# Nanobody design against a MoaD/ThiS family protein

The target is a MoaD/ThiS family protein from Actinomycetota.

Target sequence: MATVRIPPPLRSETAGEPEIAASGETVRGVLGDVAARFPALGRQVMSEGEVARFVNVYVGGEDIRTLSGLDTPVEEGTTIILLPAVAGGLD

Starting nanobody, numbered sequentially along the chain: QVQLVESGGGLAQAGGSLRLSCAASGRTSSIASMAWFRQPPGKEREFVAAGIWVFDMTYYADSVKGRFTISRDNAKNTVYLQMNSLKPEDTAVYYCAASRKYALIREEDYQYWGQGTQVTVSS

Backbone model:
């Protein structure tokens, strides 16, 4: 099982839960599990089969865009963090 | 611009505690996250802890989980690293870092850095 940490702006979609347990062998699998149980959160995080532009996904503290994206492996006990993206592209 | 100044380093015995402080000044309203990194003798600098205060989120390296706590003073632009149950392996120069974006473990995501403070833990 992996732990998915939910930032406050998204917690209304998980009934206030700051963290949820999810299963999957990749980030895609884990987010699919999350979306199946929390459809509104899934719609916020995923768009057209990809991570939504306003959300960043971290595995072990690293942005998955610097790893293998949605195909990034997820091991037992891995922490996945969802954070709002910085708007405006100033980075 | 943002300036960061660390303090609170020094000598501790194994099992002891130290509290580091990082005071931020300048255009601090642009800071979205702050972190501590450390450089042990003869090794590359490594991530210790990060905080994203607007979301009440913290993240820790596995080697310090349960022993170190990152926090901040709500009234001041000061971030702390409370280091408990210190080990000789914690000996390092500790650096405070700040980012204009929500950053975690990657050094390259931090734009502002302090000069570092030495922590030495004897066995």
């Amino acid at each position: 099982m992996a732990t998915v940490r939910i930032p406050p702006p998204l917690r209304s979609e998980t009934a206030g839960e700051p963290e949820i347990a999810a299963s999957g062998e990749t980030v895609r699998g884990v987010l699919g599990d999350v979306a199946a149980r929390f459809p509104a959160l899934g719609r916020q995080v995923m768009s057209e089969g990809e991570v939504a532009r306003f959300v960043n996904v971290y595995v072990g503290g690293e942005d998955i865009r610097t790893l293998s994206g949605l195909d990034t492996p997820v091991e037992e006990g891995t922490t996945i963090i969802l954070l709002p993206a910085v708007a405006g592209g100033l980075d | 611009q943002v300036q960061l100044v660390e303090s609170g380093g020094g000598l501790a015995q194994a099992g002891g505690s130290l509290r580091l402080s990082c005071a931020a000044s300048g255009r601090t309203s642009s800071i979205a996250s702050m972190a501590w990194f450390r450089q042990p003798p003869g090794k590359e600098r490594e991530f210790v802890a990060a905080g994203i205060w607007v979301f009440d989120m913290t993240y820790y390296a596995d080697s310090v989980k349960g022993r170190f706590t990152i926090s901040r003073d709500n009234a001041k632009n000061t971030v702390y690293l409370q280091m408990n149950s210190l080990k000789p392996e914690d000996t390092a120069v500790y650096y405070c870092a700040a980012s204009r974006k929500y950053a975690l473990i990657r050094e390259e995501d931090y734009q502002y850095w302090g000069q570092g403070t030495q922590v030495t833990v004897s066995s």

All structures and outcomes here come from a computational model and have not been checked by experiment.

## The CDR loops at target Tyr58 and the Gly60–Glu62 loop

Problem: How does the replacement Tyr102→Trp, in the binder's CDR3, compare with the starting design?

Solution: It is predicted to be tolerated, with no clear gain. The backbone of Tyr102 hydrogen-bonds to target Tyr58. Tryptophan instead lies against target Leu83 and Val86 and hydrogen-bonds to the backbone of target Pro84. Meanwhile, binder Met57 leaves target Leu83, and binder Tyr59 loses its hydrogen bond to target Gly61 and its packing on target Ile81. Gains and losses appear to cancel, and the starting design remains the current lead.

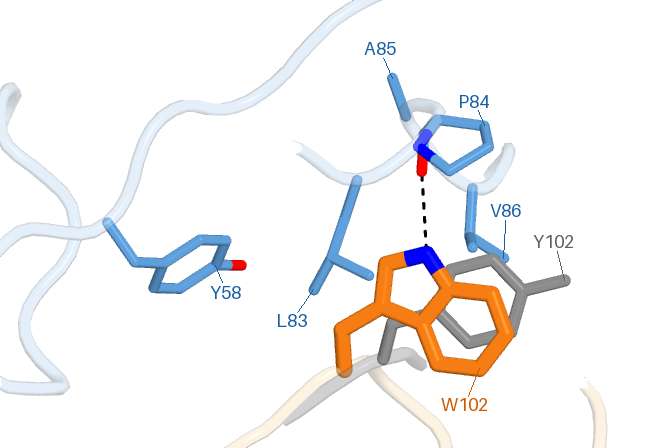
Tyr102→Trp near target Tyr58, Leu83, Pro84 and Val86, with the old side chain gray, the new one orange and target residues blue. In every panel, a dashed line is a polar contact in that particular model; the text goes by what most predictions agree on, which may be fewer bonds.

Problem: What follows from Tyr59→Asn in CDR2?

Solution: The calculation strongly disfavors it. Tyr59 rests against target Gly60, Gly61 and Ile81 and hydrogen-bonds to the glycine backbones. Glycines leave the main chain exposed, which suits a flat ring with a polar tip. Asparagine can form hydrogen bonds but probably lacks the reach and surface needed, and the model finds no reliable binding arrangement.

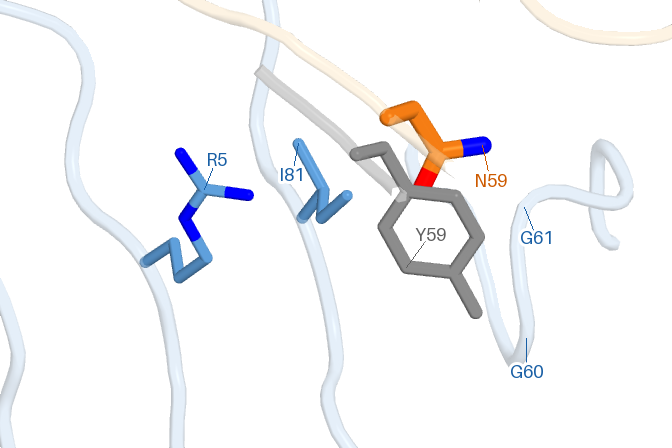
Tyr59→Asn beside target Arg5, Gly60, Gly61 and Ile81.

Problem: How does a candidate with Ile105→Pro in CDR3 fare?

Solution: It comes out far behind in the prediction. Ile105 packs against target Gly61 and Glu62, whereas the proline candidate cannot be placed with confidence. Proline restricts the backbone and has no amide hydrogen to donate, and either feature could spoil the fit against this target loop.

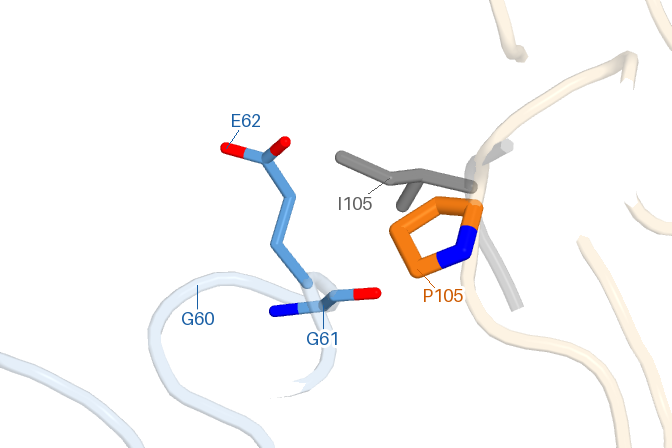
Ile105→Pro, overlaid on the earlier design's pose, near target Gly60, Gly61 and Glu62.

Problem: What does Arg106→Leu do at the next CDR3 position?

Solution: This replacement is expected to hurt. Arg106 only grazes target Thr66, yet with leucine the modelled complex becomes uncertain. So slight a contact does not explain the result. Arginine may support the CDR3 conformation or suit an exposed position better than a hydrophobic residue does.

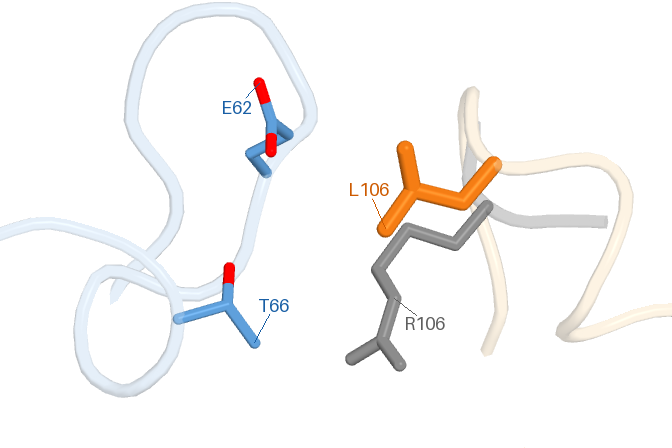
Arg106→Leu with target Glu62 and Thr66.

Problem: What is the effect of Ile105→Ser?

Solution: The candidate comes out level with the current lead in the prediction and is not adopted. Serine gives up isoleucine's packing on target Glu62 but stays against target Gly61 and hydrogen-bonds to it, including backbone to backbone. Binder Leu104 also gains contact with target Ile81. Polar bonding seems able to stand in for hydrophobic bulk here, suggesting that proline's difficulty lies in the backbone.

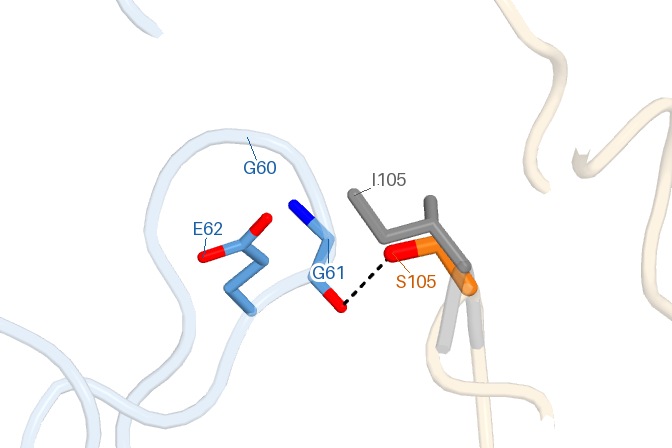
Ile105→Ser beside target Gly60, Gly61 and Glu62.

## Around the target's Ile81–Leu83 strand and tail

Problem: How does the model respond to Ile52→Trp in CDR2?

Solution: The replacement is predicted to be very damaging. Ile52 packs against target Leu83, and with tryptophan no dependable complex emerges. Both residues are hydrophobic, so size and shape are the likelier cause: the indole may crowd the target or neighboring binder residues.

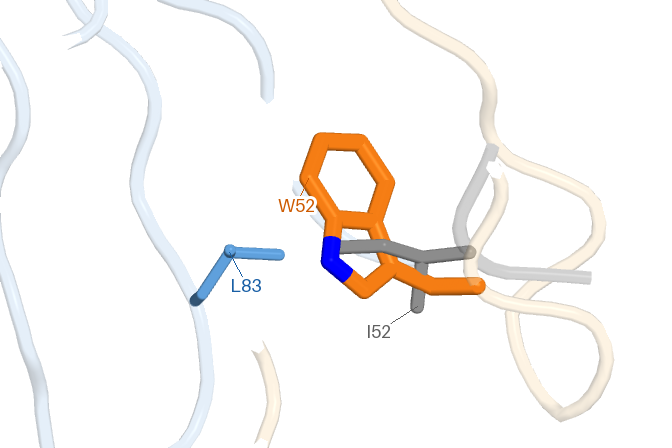
Ile52→Trp next to target Leu83.

Problem: Does Lys101→Arg in CDR3 change the prediction?

Solution: It is expected to make little difference, and the current lead stays. Lys101 has no lasting contact with the target, and arginine merely brushes Ala87 and Leu90 in the target's tail. Keeping a long, positive side chain seems to preserve the position's role without adding much.

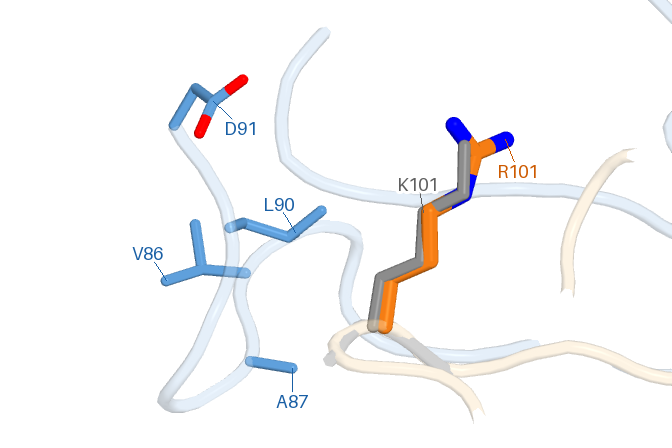
Lys101→Arg near target Val86, Ala87, Leu90 and Asp91.

Problem: Back in CDR2, what happens with Tyr59→Ser?

Solution: The candidate falls far behind in the prediction, with no trustworthy placement on the target. Serine keeps a hydroxyl but holds it close to the binder's backbone. It probably can neither reach the target glycines as tyrosine does nor cover target Ile81.

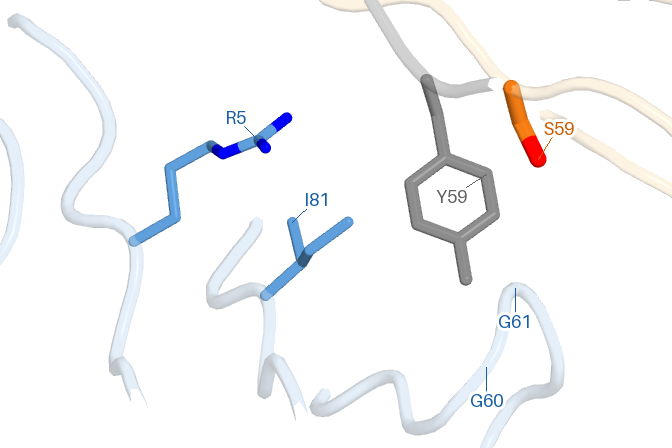
Tyr59→Ser with target Arg5, Gly60, Gly61 and Ile81.

Problem: And what of Tyr59→Lys?

Solution: This is expected to hurt badly, and the binding arrangement is again unresolved. Lysine has length but no flat face for the target glycines and Ile81, and it may bring positive charge near target Arg5. Asparagine, serine and lysine all lack the aromatic ring, which is the simplest explanation for their shared outcome.

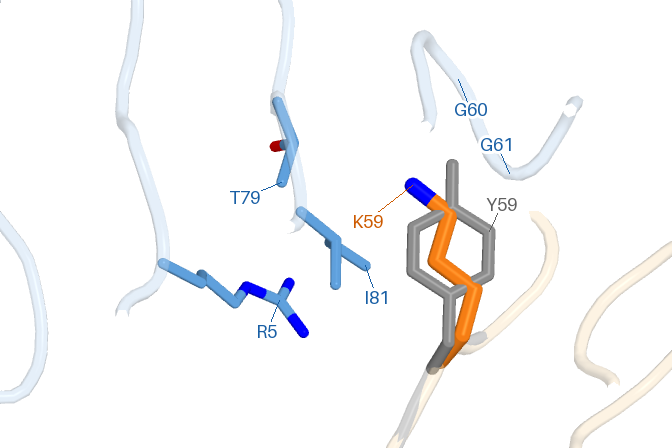
Tyr59→Lys, superimposed on the earlier design's pose, near target Arg5, Gly60, Gly61 and Ile81.

## Across CDR2 and CDR3

Problem: How does a candidate combining Phe55→Glu in CDR2 with Tyr102→Asp and Ile105→Phe in CDR3 compare?

Solution: The combination is strongly disfavored by the calculation and yields no convincing complex. In the current lead, Phe55 covers target Pro8, Pro9, Leu83 and Pro84, Tyr102 bonds through its backbone to target Tyr58, and Ile105 meets target Gly61 and Glu62. A carboxylate on that nonpolar proline and leucine patch is a plausible liability, but the effects of the replacements cannot be separated.

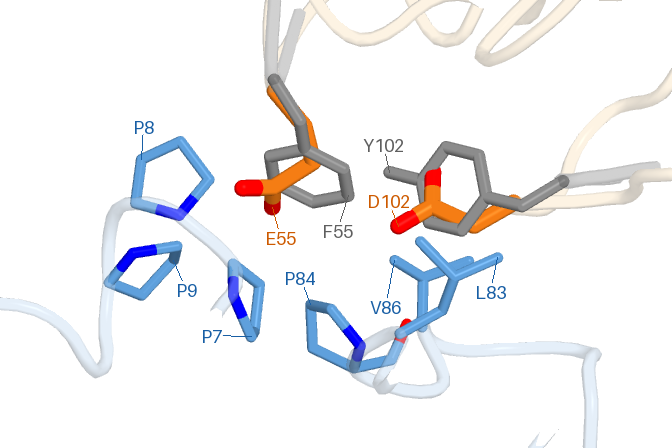
Phe55→Glu and Tyr102→Asp near target Pro8, Pro9, Leu83, Pro84 and Val86.

Problem: What results from Thr58→Ser in CDR2 together with Leu104→Ser and Ile105→Leu in CDR3?

Solution: The set is predicted to be severely damaging, and the binder's position becomes uncertain. Thr58 bonds to target Arg5 through its backbone, which serine could in principle also do. Leucine keeps position 105 hydrophobic but changes its shape against target Gly61 and Glu62. Serine at 104 removes most of the side chain that packs on target Tyr58 and Gly61. That loss is a reasonable suspect, though this candidate does not isolate it.

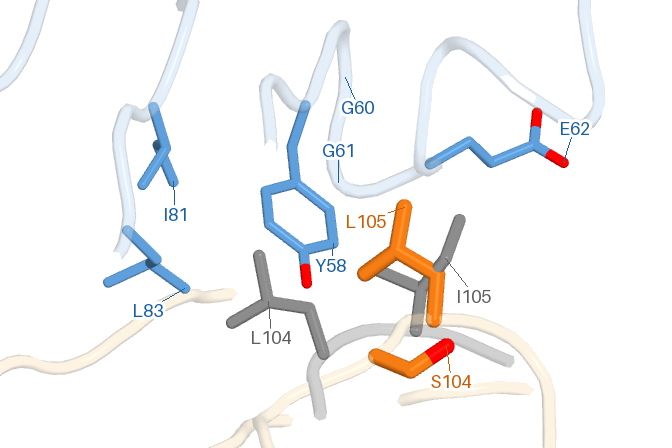
Leu104→Ser and Ile105→Leu, laid onto the earlier design's pose, with target Tyr58, Gly61, Glu62, Ile81 and Leu83.

Problem: How does Lys101→Tyr in CDR3 fare?

Solution: It comes out behind in the prediction, without a well-defined complex. Lys101 has no stable target contact to lose, so the contacts offer no explanation. Since arginine is tolerated, positive charge or flexibility may matter here.

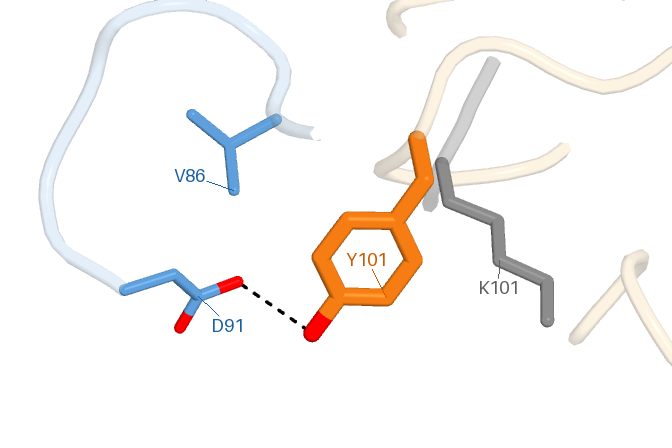
Lys101→Tyr near target Val86 and Asp91.

Problem: What is the joint effect of Val54→Arg in CDR2 with Ser99→Gly and Ile105→Val in CDR3?

Solution: The combination is predicted to be advantageous and becomes the current lead. Positions 54 and 99 make no consistent target contact before or after, and Val105 keeps isoleucine's packing on target Gly61 and Glu62. Binder Ile52 actually loses contact with target Leu83, and binder Tyr59 loses its hydrogen bond to target Gly61. The contacts do not account for the gain, and no single replacement can take the credit.

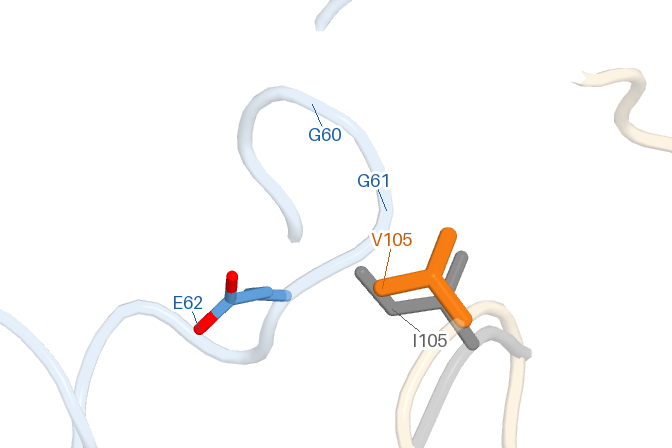
Ile105→Val beside target Gly60, Gly61 and Glu62.

## CDR3 and the CDR2 edge near target Arg11

Problem: With those replacements carried forward, what does Gln111→Asp in CDR3 do?

Solution: The calculation neither favors nor disfavors it, so Gln111 stays. Neither side chain engages the target, and the added negative charge is probably too far away to matter.

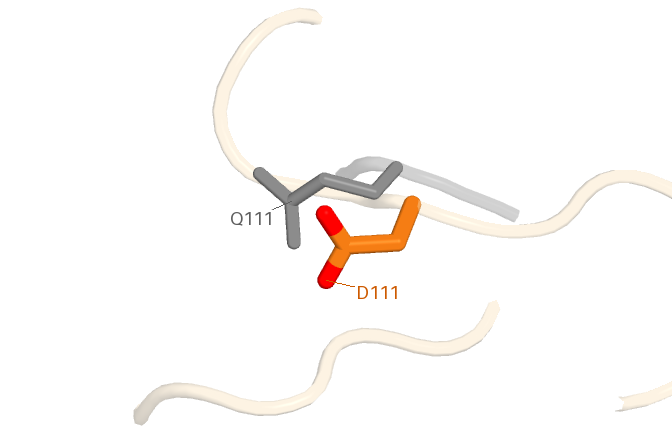
Gln111→Asp, with no target residue close enough to be drawn.

Problem: How does Tyr102→Pro in CDR3 compare with the current lead?

Solution: It is expected to help, and this candidate becomes the current lead. By this stage Tyr102 only skims target Tyr58, Leu83, Pro84 and Val86, and proline makes similarly light contact with all but Pro84. The gains appear in CDR2: binder Phe55 reaches target Val86, while binder Asp56 packs on target Pro8 and forms a salt bridge with target Arg11. Proline may stiffen CDR3 or make room for CDR2 to settle. The earlier tryptophan, which adds local contacts with no net benefit, fits the idea that bulk is unnecessary here.

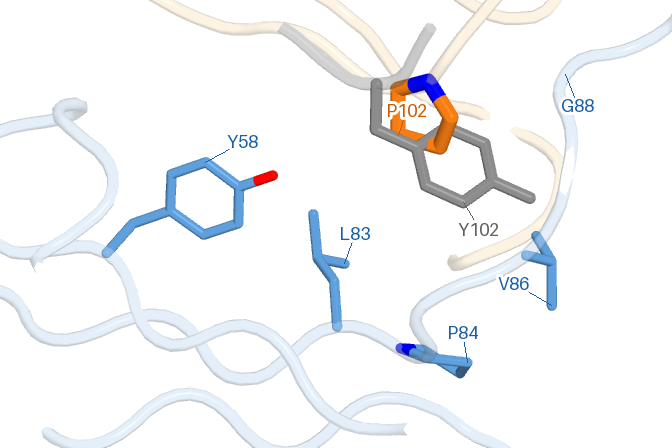
Tyr102→Pro near target Tyr58, Leu83, Pro84 and Val86.

Problem: What follows from Asp56→Phe in CDR2?

Solution: The candidate comes out far behind in the prediction and is set aside. Aspartate's salt bridge to target Arg11 and its packing on target Pro8 disappear, and phenylalanine finds no steady partner. Binder Ile52 and Phe55 pick up target Leu83 and Pro8, respectively, but Phe55 leaves target Leu83 and Val86, and binder Met57 leaves target Ile81. The charge pair probably helps hold CDR2 in position.

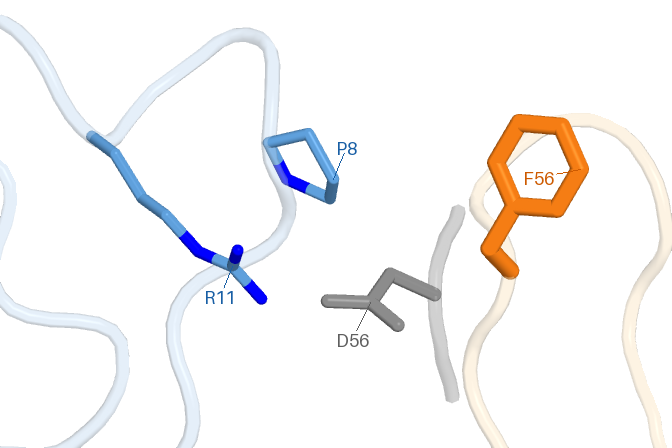
Asp56→Phe with target Pro8 and Arg11.

Problem: What is the effect of Leu104→Phe in CDR3?

Solution: The calculation favors it, making this candidate the current lead. Phenylalanine keeps leucine's contacts with target Tyr58 and Gly61 and extends to target Ile81 and Leu83. The broader ring appears to cover this hydrophobic strand surface more fully, outweighing the loss of binder Tyr59's packing on target Ile81.

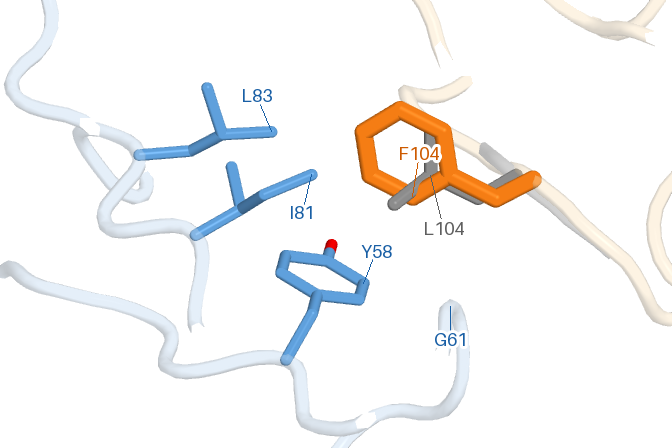
Leu104→Phe among target Tyr58, Gly61, Ile81 and Leu83.

## The interface as a whole

The best design carries Val54→Arg, Ser99→Gly, Tyr102→Pro, Leu104→Phe and Ile105→Val. It comes out far ahead of the start in the prediction, although confidence in its modelled interface is only moderate.

Final sequence: QVQLVESGGGLAQAGGSLRLSCAASGRTSSIASMAWFRQPPGKEREFVAAGIWRFDMTYYADSVKGRFTISRDNAKNTVYLQMNSLKPEDTAVYYCAAGRKPAFVREEDYQYWGQGTQVTVSS

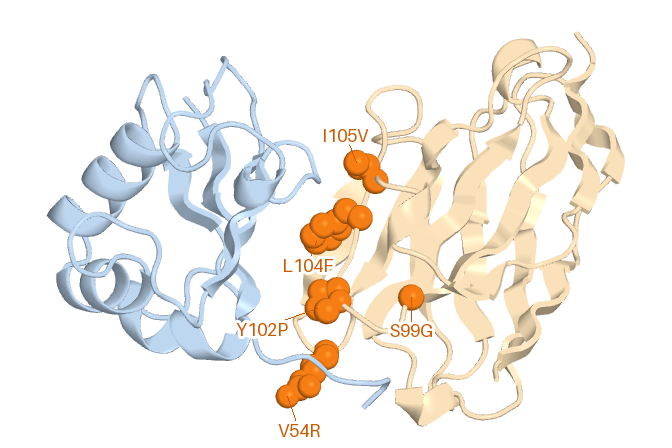
The whole final complex, with the target pale blue, the binder pale orange and side chains that differ from the start as orange spheres.

The predictions favor nonpolar cover over the target's central surface. Binder Phe104 spans target Tyr58, Gly61, Ile81 and Leu83. Binder Met57 lies against target Arg5, Pro7, Ile81 and Leu83, and binder Phe55 against target Leu83 and Pro84. At the target's glycine loop, they favor tyrosine at binder position 59, which packs on target Gly60, Gly61 and Thr79 and hydrogen-bonds to the Gly60 backbone. Binder position 105 accepts valine, isoleucine or serine beside target Gly61, while proline is favored at position 102.

Polar contacts complete the modelled interface. An acidic side chain at binder position 56 pairs with target Arg11, and the backbone of binder Thr58 bonds to target Arg5. Binder Arg54 rests against target Asp91 in the final model, though its separate contribution is unknown. Lys65 in the binder's framework sits near target Arg5, a possible repulsion that remains untested.

On the binder, the predictions argue against asparagine, serine or lysine at 59, tryptophan at 52, phenylalanine at 56 and proline at 105. They also favor keeping long, positive side chains at 101 and 106, even though these have little direct contact with the target.